# Substitutions in a nanobody designed against a DUF35 protein

The target was a DUF35 domain-containing protein from Micrococcaceae, possibly a single domain of it. All structures and binding outcomes here were computed, not measured.

Target sequence: MTSTASCTNTGIYRIIPSANGSFPLLPDSPRGSDATPLVRLSSTHLKNDPPTVDLSVALFEVSSPASKDFPGLALGQEATFDGYTIRITSICEGEVRFDLVQQPG

Starting nanobody: QVQLQESGGGLVQPGGSLRLSCAASGRISSKDLSSWFRQAPGKEREFVAVATWGGGSAFYADSVQGRFTVSRDDAKNTVYLQMNSLKPEDTAVYYCAIQQRTGPYESYTYWGQGTQVTVSS

In silico complex, binder last:
Amino acid sequence: MTSTASCTNTGIYRIIPSANGSFPLLPDSPRGSDATPLVRLSSTHLKNDPPTVDLSVALFEVSSPASKDFPGLALGQEATFDGYTIRITSICEGEVRFDLVQQPG
Amino acid sequence: QVQLQESGGGLVQPGGSLRLSCAASGRISSKDLSSWFRQAPGKEREFVAVATWGGGSAFYADSVQGRFTVSRDDAKNTVYLQMNSLKPEDTAVYYCAIQQRTGPYESYTYWGQGTQVTVSS
């Protein structure tokens, strides 16, 4: 049994919680005026069975900035925000990856 | 190419305030991400705040929420970090950064050289 079955090393987008200064950059919305949502890693729970992550998504709305929390996402689970849907594809020590399943427009 | 210069660091007593500046030059889009990070001796660099370069709102690390505020001056191409109610644990070198998209799945991050903030009685 591998100790890291959820650590697949697959997925186009990467979140590295230590401070390398890079955030995953989703494609821009065709609506044009809003900033693209920013996906942040809140916590990684590698000892859960299955392992999970908590994400926080910053929504840079012009009049009212907001965040949306997605706790307890395991491999293959999805989060939907502002017309985007992402799916967790890898949960590793020090790195989480996901794919973009749906985007606005 | 983007160049960043931080300033405004210094020595301050607990409970005091400082305002850091990050002056930018080069081509910067309103959708580029402007961020602040800090690194204390012997620790990994940690996230402090992020906003879009052109945006009005920022998001903060829990440890600084309610005490630190990001703002900007468009005419000077400068982003500020207002730090209030400073604590000894805020002691660190503070870095500003700008992240630009360079391809559909790629980006590049520019860093300043850092400015030292020391909170001590």
């Amino acid at each position: 049994m591998t100790s890291t079955a959820s650590c697949t090393n697959t997925g186009i987008y990467r979140i590295i919680p230590s401070a390398n200064g890079s955030f995953p950059l989703l494609p821009d919305s065709p609506r044009g005026s809003d900033a693209t949502p920013l996906v942040r890693l809140s916590s990684t729970h590698l000892k859960n069975d299955p392992p999970t992550v908590d994400l926080s998504v910053a929504l840079f709305e012009v009049s009212s900035p907001a965040s949306k929390d997605f706790p307890g996402l395991a491999l293959g689970q999805e989060a939907t925000f502002d017309g985007y849907t992402i799916r967790i594809t890898s949960i590793c020590e020090g790195e989480v990856r996901f794919d973009l399943v749906q985007q606005p427009g | 190419q983007v160049q960043l210069q931080e300033s405004g660091g210094g020595l301050v007593q607990p409970g005091g305030s400082l305002r850091l500046s990050c002056a930018a030059s080069g081509r910067i889009s309103s959708k580029d991400l402007s961020s602040w990070f800090r690194q204390a001796p012997g620790k990994e660099r940690e996230f402090v705040a992020v906003a879009t370069w052109g945006g009005g709102s920022a998001f903060y690390a829990d440890s600084v929420q309610g005490r630190f505020t990001v703002s900007r001056d468009d005419a000077k191409n400068t982003v500020y970090l207002q730090m209030n109610s400073l604590k000894p644990e805020d002691t660190a070198v503070y870095y500003c950064a700008i992240q630009q998209r360079t391809g559909p799945y790629e980006s590049y991050t520019y860093w300043g050289q850092g400015t030292q903030v020391t909170v001590s009685s």

Numbering runs sequentially along each chain rather than following an antibody scheme. Every substitution was made in the binder, on the parent sequence, meaning the best design up to that point.

The starting nanobody used all three CDRs and part of its framework. Its Leu33, Phe37, Phe47, Val50 and Gln99 surrounded target Phe23. In CDR3, Gln99, Arg101 and Thr109 hydrogen-bonded to the backbone of the target loop spanning Gly21 to Leu26, while Tyr105 lay against target Ile12 and Tyr13. Lys31 in CDR1 formed a salt bridge with target Asp28, and Phe59 in CDR2 rested on target Ala58, Phe60, Pro65 and Ala66.

## 1. Arginine in place of Gln99

Arginine at this CDR3 position made predicted binding far weaker. Glutamine had fitted against target Ser22, Phe23 and Leu25 and hydrogen-bonded to the Phe23 backbone. The variant had no reliable pose, suggesting that a longer, charged side chain could not replace the neutral amide.

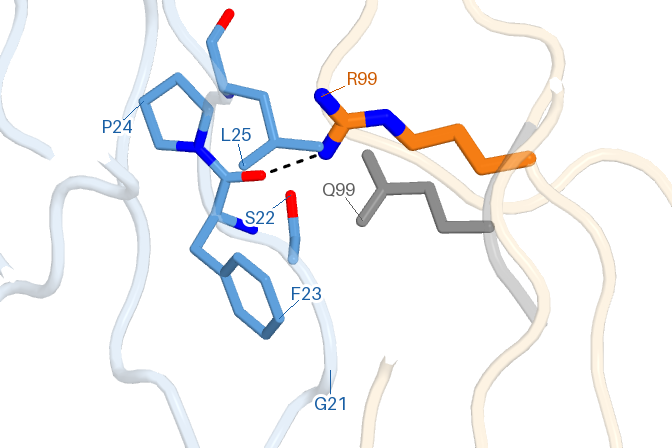
Arginine (orange) in place of Gln99 (gray), with target residues Gly21 to Leu25 in blue. These views use one predicted model apiece and draw its polar contacts as dashes; only those that persist from model to model count as bonds in the text.

## 2. Serine in place of Leu33

For serine at this CDR1 position, the computed verdict was strongly unfavorable. Leucine had covered target Phe23 and Leu25, and without it no convincing complex emerged. Serine was probably too small and polar to shield those hydrophobic residues.

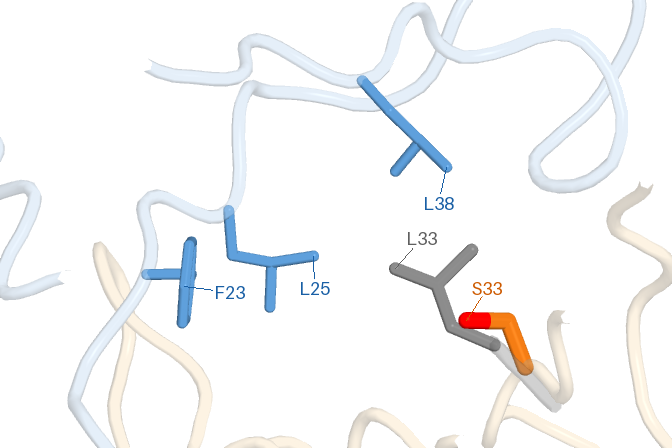
Serine in place of Leu33, near target Phe23, Leu25 and Leu38.

## 3. Arginine in place of Leu33

With arginine at position 33, the binder was predicted to be far inferior to the parent sequence. Its placement on the target became uncertain. Arginine has ample length, but likely brought a charge against Phe23 and Leu25, where leucine had offered only hydrocarbon.

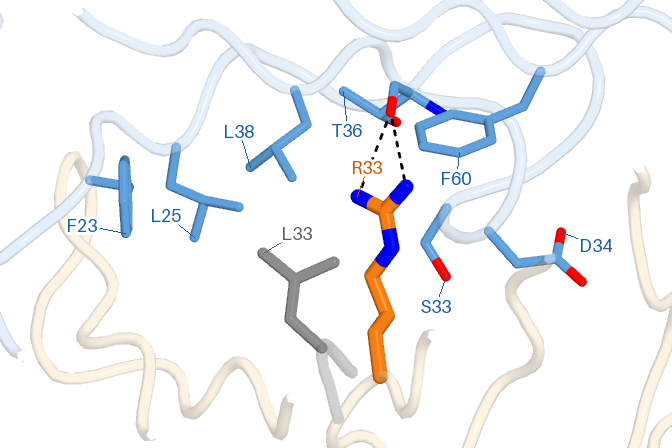
Arginine in place of Leu33, with target residues including Phe23, Leu25, Asp34 and Leu38.

## 4. Glutamate in place of Leu33

Glutamate here made modelled binding much weaker. No dependable pose replaced the one in which leucine met target Phe23 and Leu25. Since both charges fared badly, the loss of hydrophobic character seemed to matter more than the sign.

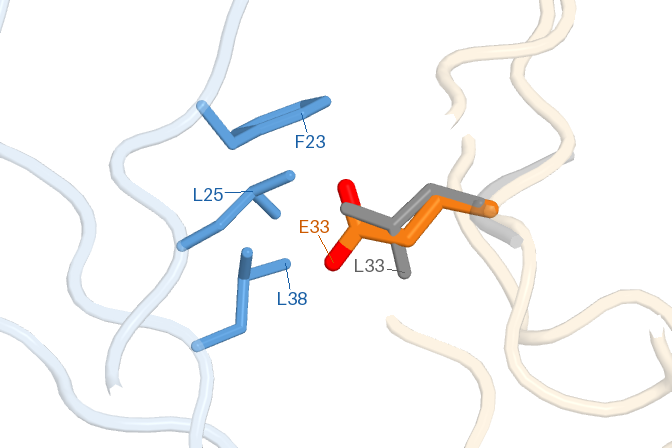
Glutamate in place of Leu33, laid onto the parent's pose beside target Phe23, Leu25 and Leu38.

## 5. Histidine in place of Gln99

The predicted effect of histidine at position 99 was unfavorable, and the binding mode was left unresolved. Histidine can donate a hydrogen bond, but its rigid ring may not have reached the target Phe23 backbone as the slender, flexible glutamine did.

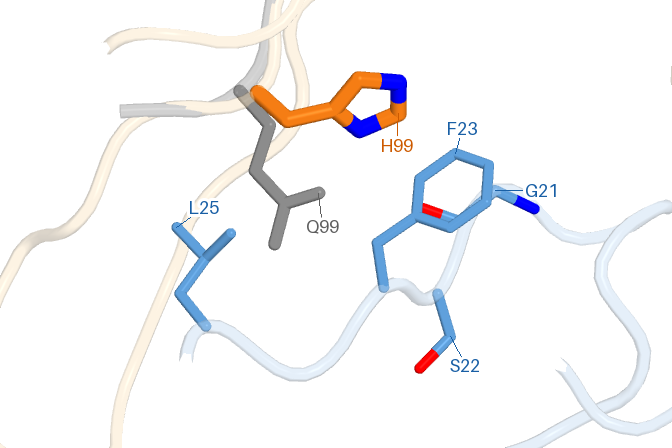
Histidine in place of Gln99, beside target Gly21, Ser22, Phe23 and Leu25.

## 6. Asparagine in place of Gly56

Asparagine at this CDR2 position gave a binder predicted to surpass the parent sequence, and it was carried forward. Glycine had made no consistent contact, and asparagine only grazed target Asp34.

Elsewhere, Phe37 reached target Ser18, Phe59 traded target Pro65 and Ala66 for Arg40, and Thr109 lost its hydrogen bond to target Ser22. These mixed changes did not clearly explain the gain, which may have come from the shape of the loop.

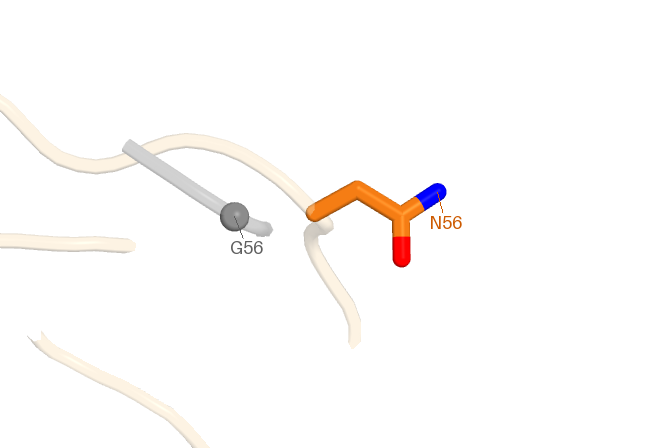
Asparagine in place of Gly56, with no target residue close enough to draw.

## 7. Valine in place of Tyr105

Valine at this CDR3 position left predicted binding about the same and was not kept. Like tyrosine, it lay against target Ile12 and Tyr13, so the ring and hydroxyl appeared dispensable. Meanwhile, target Leu25 gained contact with Ser107 and lost it with Leu33.

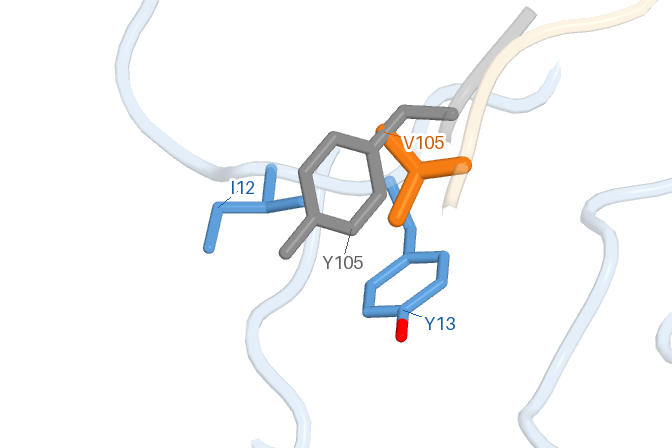
Valine in place of Tyr105, beside target Ile12 and Tyr13.

## 8. Glutamine in place of Arg101

For glutamine at this CDR3 position, the computed verdict was neutral, and arginine stayed. Glutamine preserved the contact with target Leu25 but not the hydrogen bonds to the Leu25 and Leu26 backbone, and Phe59 left target Arg40. Those bonds apparently added little, perhaps because water could replace them.

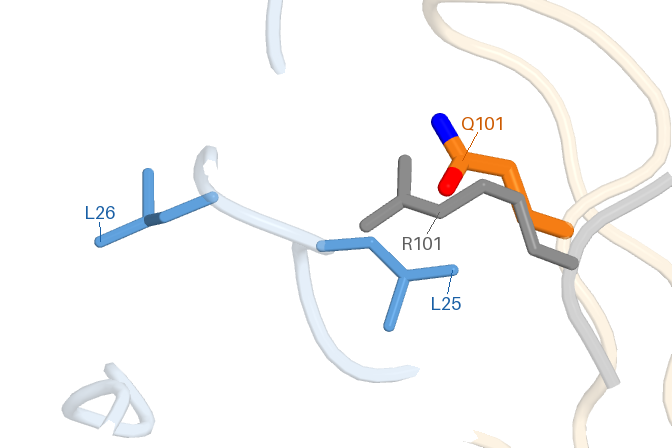
Glutamine in place of Arg101, beside target Leu25 and Leu26.

## 9. Tyrosine in place of Ser35

Tyrosine at this CDR1 position made the binder inferior to the parent sequence in the prediction. Serine had only brushed target Phe23, whereas tyrosine pressed on Phe23 and Leu38, and the pose shifted.

Leu33 left target Phe23 and Leu25 and, along with Val50, met target Phe60. Phe37 gained contact with Phe23, but the Lys31 salt bridge to target Asp28 broke. The ring seemed to find room only by displacing useful contacts.

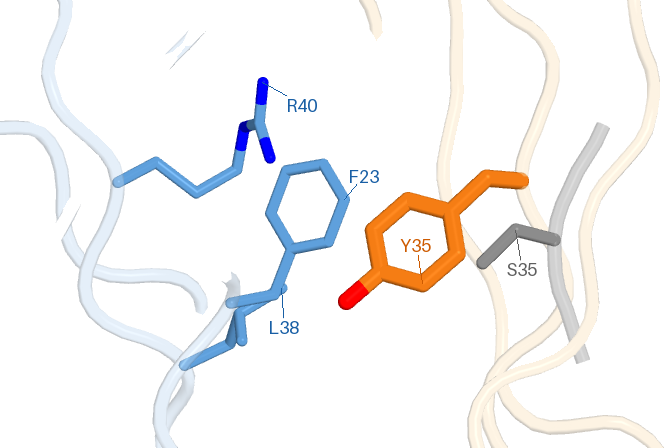
Tyrosine in place of Ser35, near target Phe23, Leu38 and Arg40.

## 10. Threonine in place of Val50

Threonine at this CDR2 position weakened predicted binding. Valine had touched target Phe23 and Leu38, but threonine retained only Phe23, while Ser57 picked up target Phe60. The two side chains have similar shapes, so the likely cost was exchanging a methyl for a hydroxyl in a nonpolar patch.

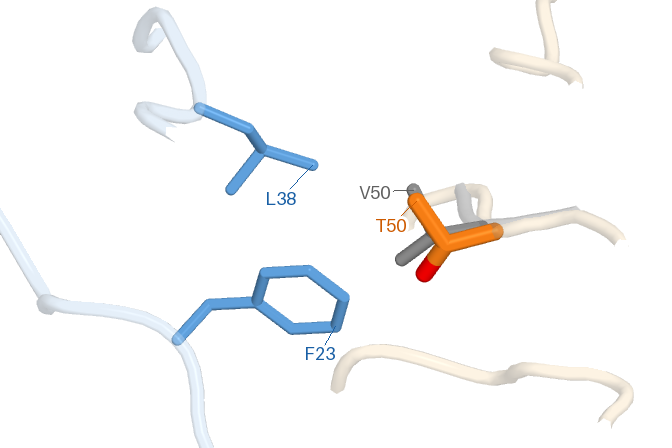
Threonine in place of Val50, beside target Phe23 and Leu38.

## 11. Lysine in place of Leu33

The modelled outcome for lysine at position 33 was strongly unfavorable. In this parent, leucine contacted target Phe23, Leu25 and Leu38, whereas the variant could not be placed with confidence. Lysine's hydrocarbon stem presumably could not offset having a charged tip in this patch.

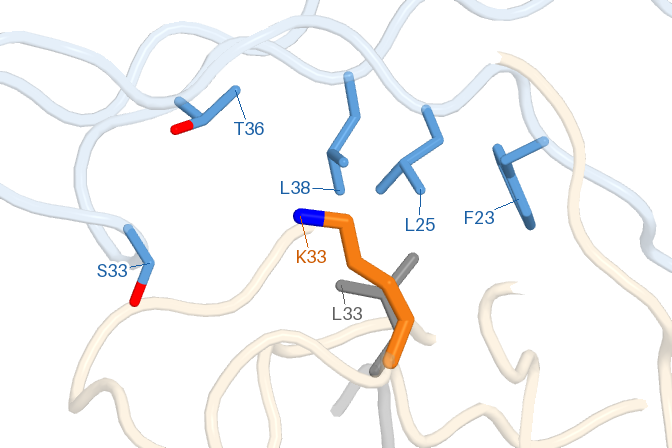
Lysine in place of Leu33, with target residues including Phe23, Leu25 and Leu38.

## 12. Tryptophan in place of Thr52

With tryptophan at this CDR2 position, the binder was predicted to be superior, and it became the parent sequence. Threonine had reached only target Asp34. Tryptophan kept that contact, spread across Thr36, Leu38 and Phe60, and hydrogen-bonded to the Thr36 backbone.

The indole probably suited this site because it offers both a broad nonpolar face and a hydrogen-bond donor. Unlike tyrosine at position 35, it added bulk without dislodging other contacts.

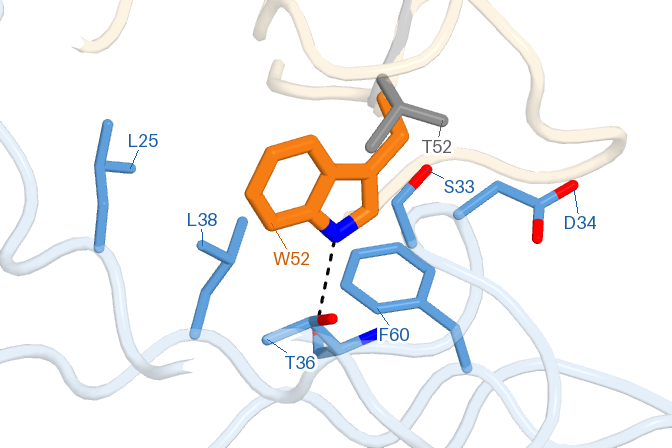
Tryptophan in place of Thr52, with target residues including Asp34, Thr36, Leu38 and Phe60.

## 13. Leucine in place of Tyr105

Leucine at position 105 strengthened predicted binding and was retained. It met target Ile12 and Tyr13, as tyrosine and valine had, so its partners alone did not explain the gain. It may have fitted more snugly than either the ring or the shorter valine.

Elsewhere, Phe47 gained contact with target Arg40, the backbones of Asn56 and Ser57 formed hydrogen bonds with target Glu61, and Ser57 left target Pro65.

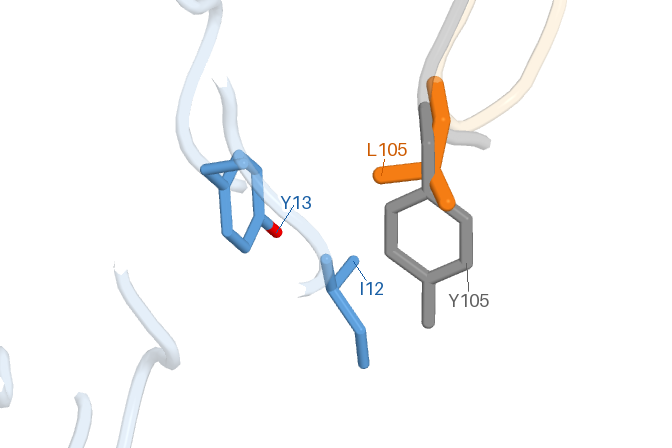
Leucine in place of Tyr105, beside target Ile12 and Tyr13.

## 14. Isoleucine in place of Gly55

For isoleucine at this CDR2 position, the computed verdict was strongly unfavorable. Glycine had lightly touched target Asp34 and Glu61, while isoleucine leaned on Phe60. Trp52 gained target Ala35, and Thr109 regained its bond to target Ser22.

However, Lys31 left target Ser33, and hydrogen bonds were lost from Arg45 to the target Ala19 backbone and from Asn56 to target Glu61. A branched residue may have strained a turn that relied on glycine's flexibility.

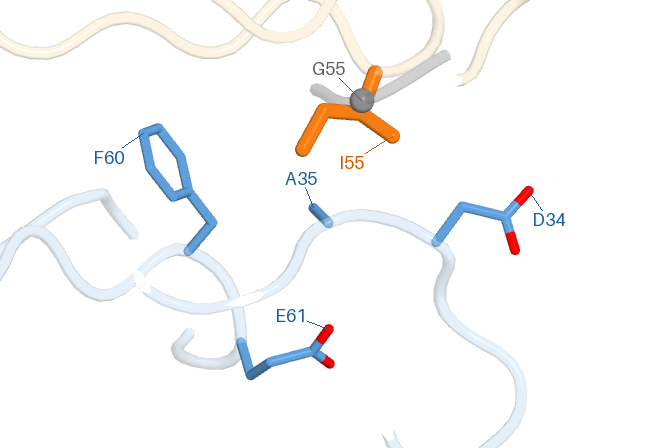
Isoleucine in place of Gly55, near target Asp34, Ala35, Phe60 and Glu61.

## 15. Valine in place of Phe59

Valine at this CDR2 position put the binder on par with the parent sequence in the prediction, and phenylalanine stayed. Valine kept target Ala58, Phe60 and Ser67 and exchanged Arg40 for Pro65 and Ala66.

Hydrogen bonds from Arg45 to target Ala19 and from the Asn56 and Ser57 backbones to target Glu61 disappeared, and Asp62 approached the like-charged target Asp69. The new packing may have balanced these costs.

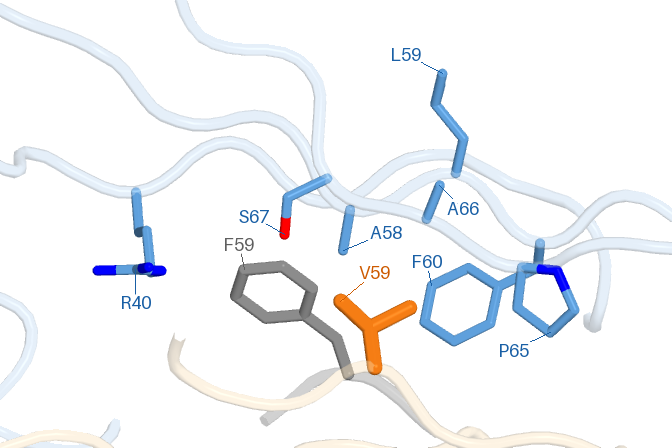
Valine in place of Phe59, with target residues including Arg40, Ala58, Phe60, Pro65 and Ser67.

## 16. Glutamate in place of Leu33

Glutamate at position 33, now in the later parent, made predicted binding far weaker. Leucine had been resting on target Phe23 and Leu38, and its replacement again left no trustworthy pose. The intervening gains apparently could not compensate for a charge there.

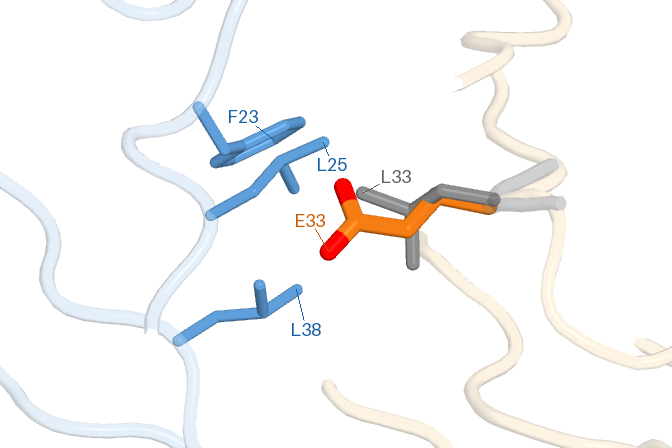
Glutamate in place of Leu33, superimposed on the parent's pose near target Phe23, Leu25 and Leu38.

## 17. Histidine in place of Ser57

The modelled outcome for histidine at this CDR2 position was unfavorable. Serine had hydrogen-bonded with both the side chain and backbone of target Glu61. Histidine merely rested against that residue, and the Asn56 backbone bond to it also vanished. The ring was probably too large for this close polar fit.

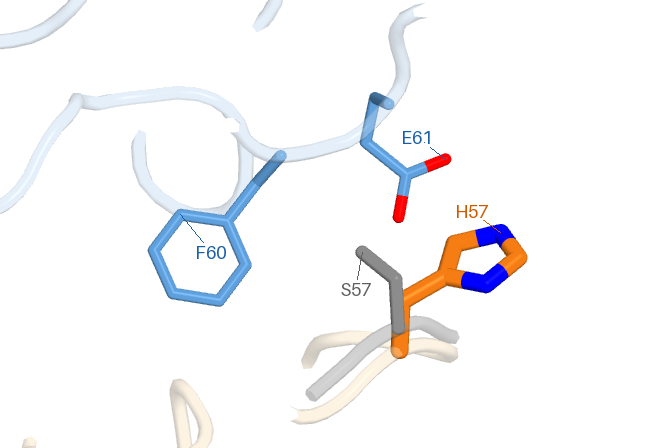
Histidine in place of Ser57, beside target Phe60 and Glu61.

## The final design

The best design was variant 13, carrying Trp52, Asn56 and Leu105. It was predicted to bind far better than the starting nanobody, with a confidently modelled interface.

Final sequence: QVQLQESGGGLVQPGGSLRLSCAASGRISSKDLSSWFRQAPGKEREFVAVAWWGGNSAFYADSVQGRFTVSRDDAKNTVYLQMNSLKPEDTAVYYCAIQQRTGPLESYTYWGQGTQVTVSS

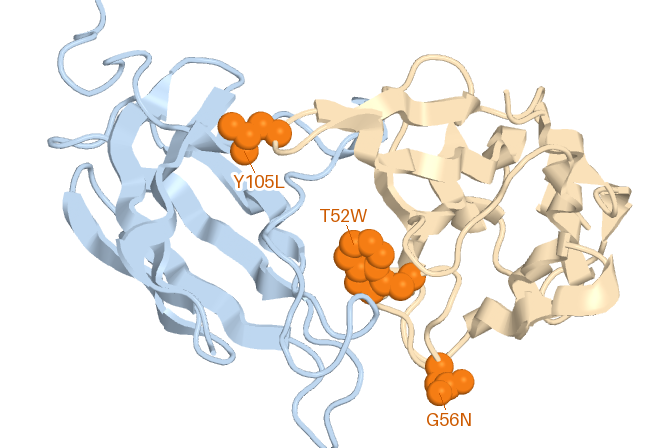
The final complex, with the target in pale blue, the binder in pale orange and the side chains that differ from the start as orange spheres.

## What this target wants from a binder

The predictions favored nonpolar cover over target Phe23 and Leu38, supplied by Leu33 and Val50 and extended toward target Phe60 by Trp52. Framework Phe37 and Phe47 also lined Phe23 but were never varied. Gln99 provided a neutral hydrogen-bond donor for the Phe23 backbone, and leucine was the best of the residues tried at position 105, against target Ile12 and Tyr13.

In CDR2, the favored combination was flexible Gly55, Asn56 and a small, hydrogen-bonding Ser57 beside target Glu61. Positions 59 and 101 were more forgiving, accepting valine and glutamine respectively.

The predictions argued against charged or small polar residues at position 33, a hydroxyl at 50, arginine or histidine at 99, and added bulk at 35, 55 or 57. New contacts were generally favored only when the existing fit survived.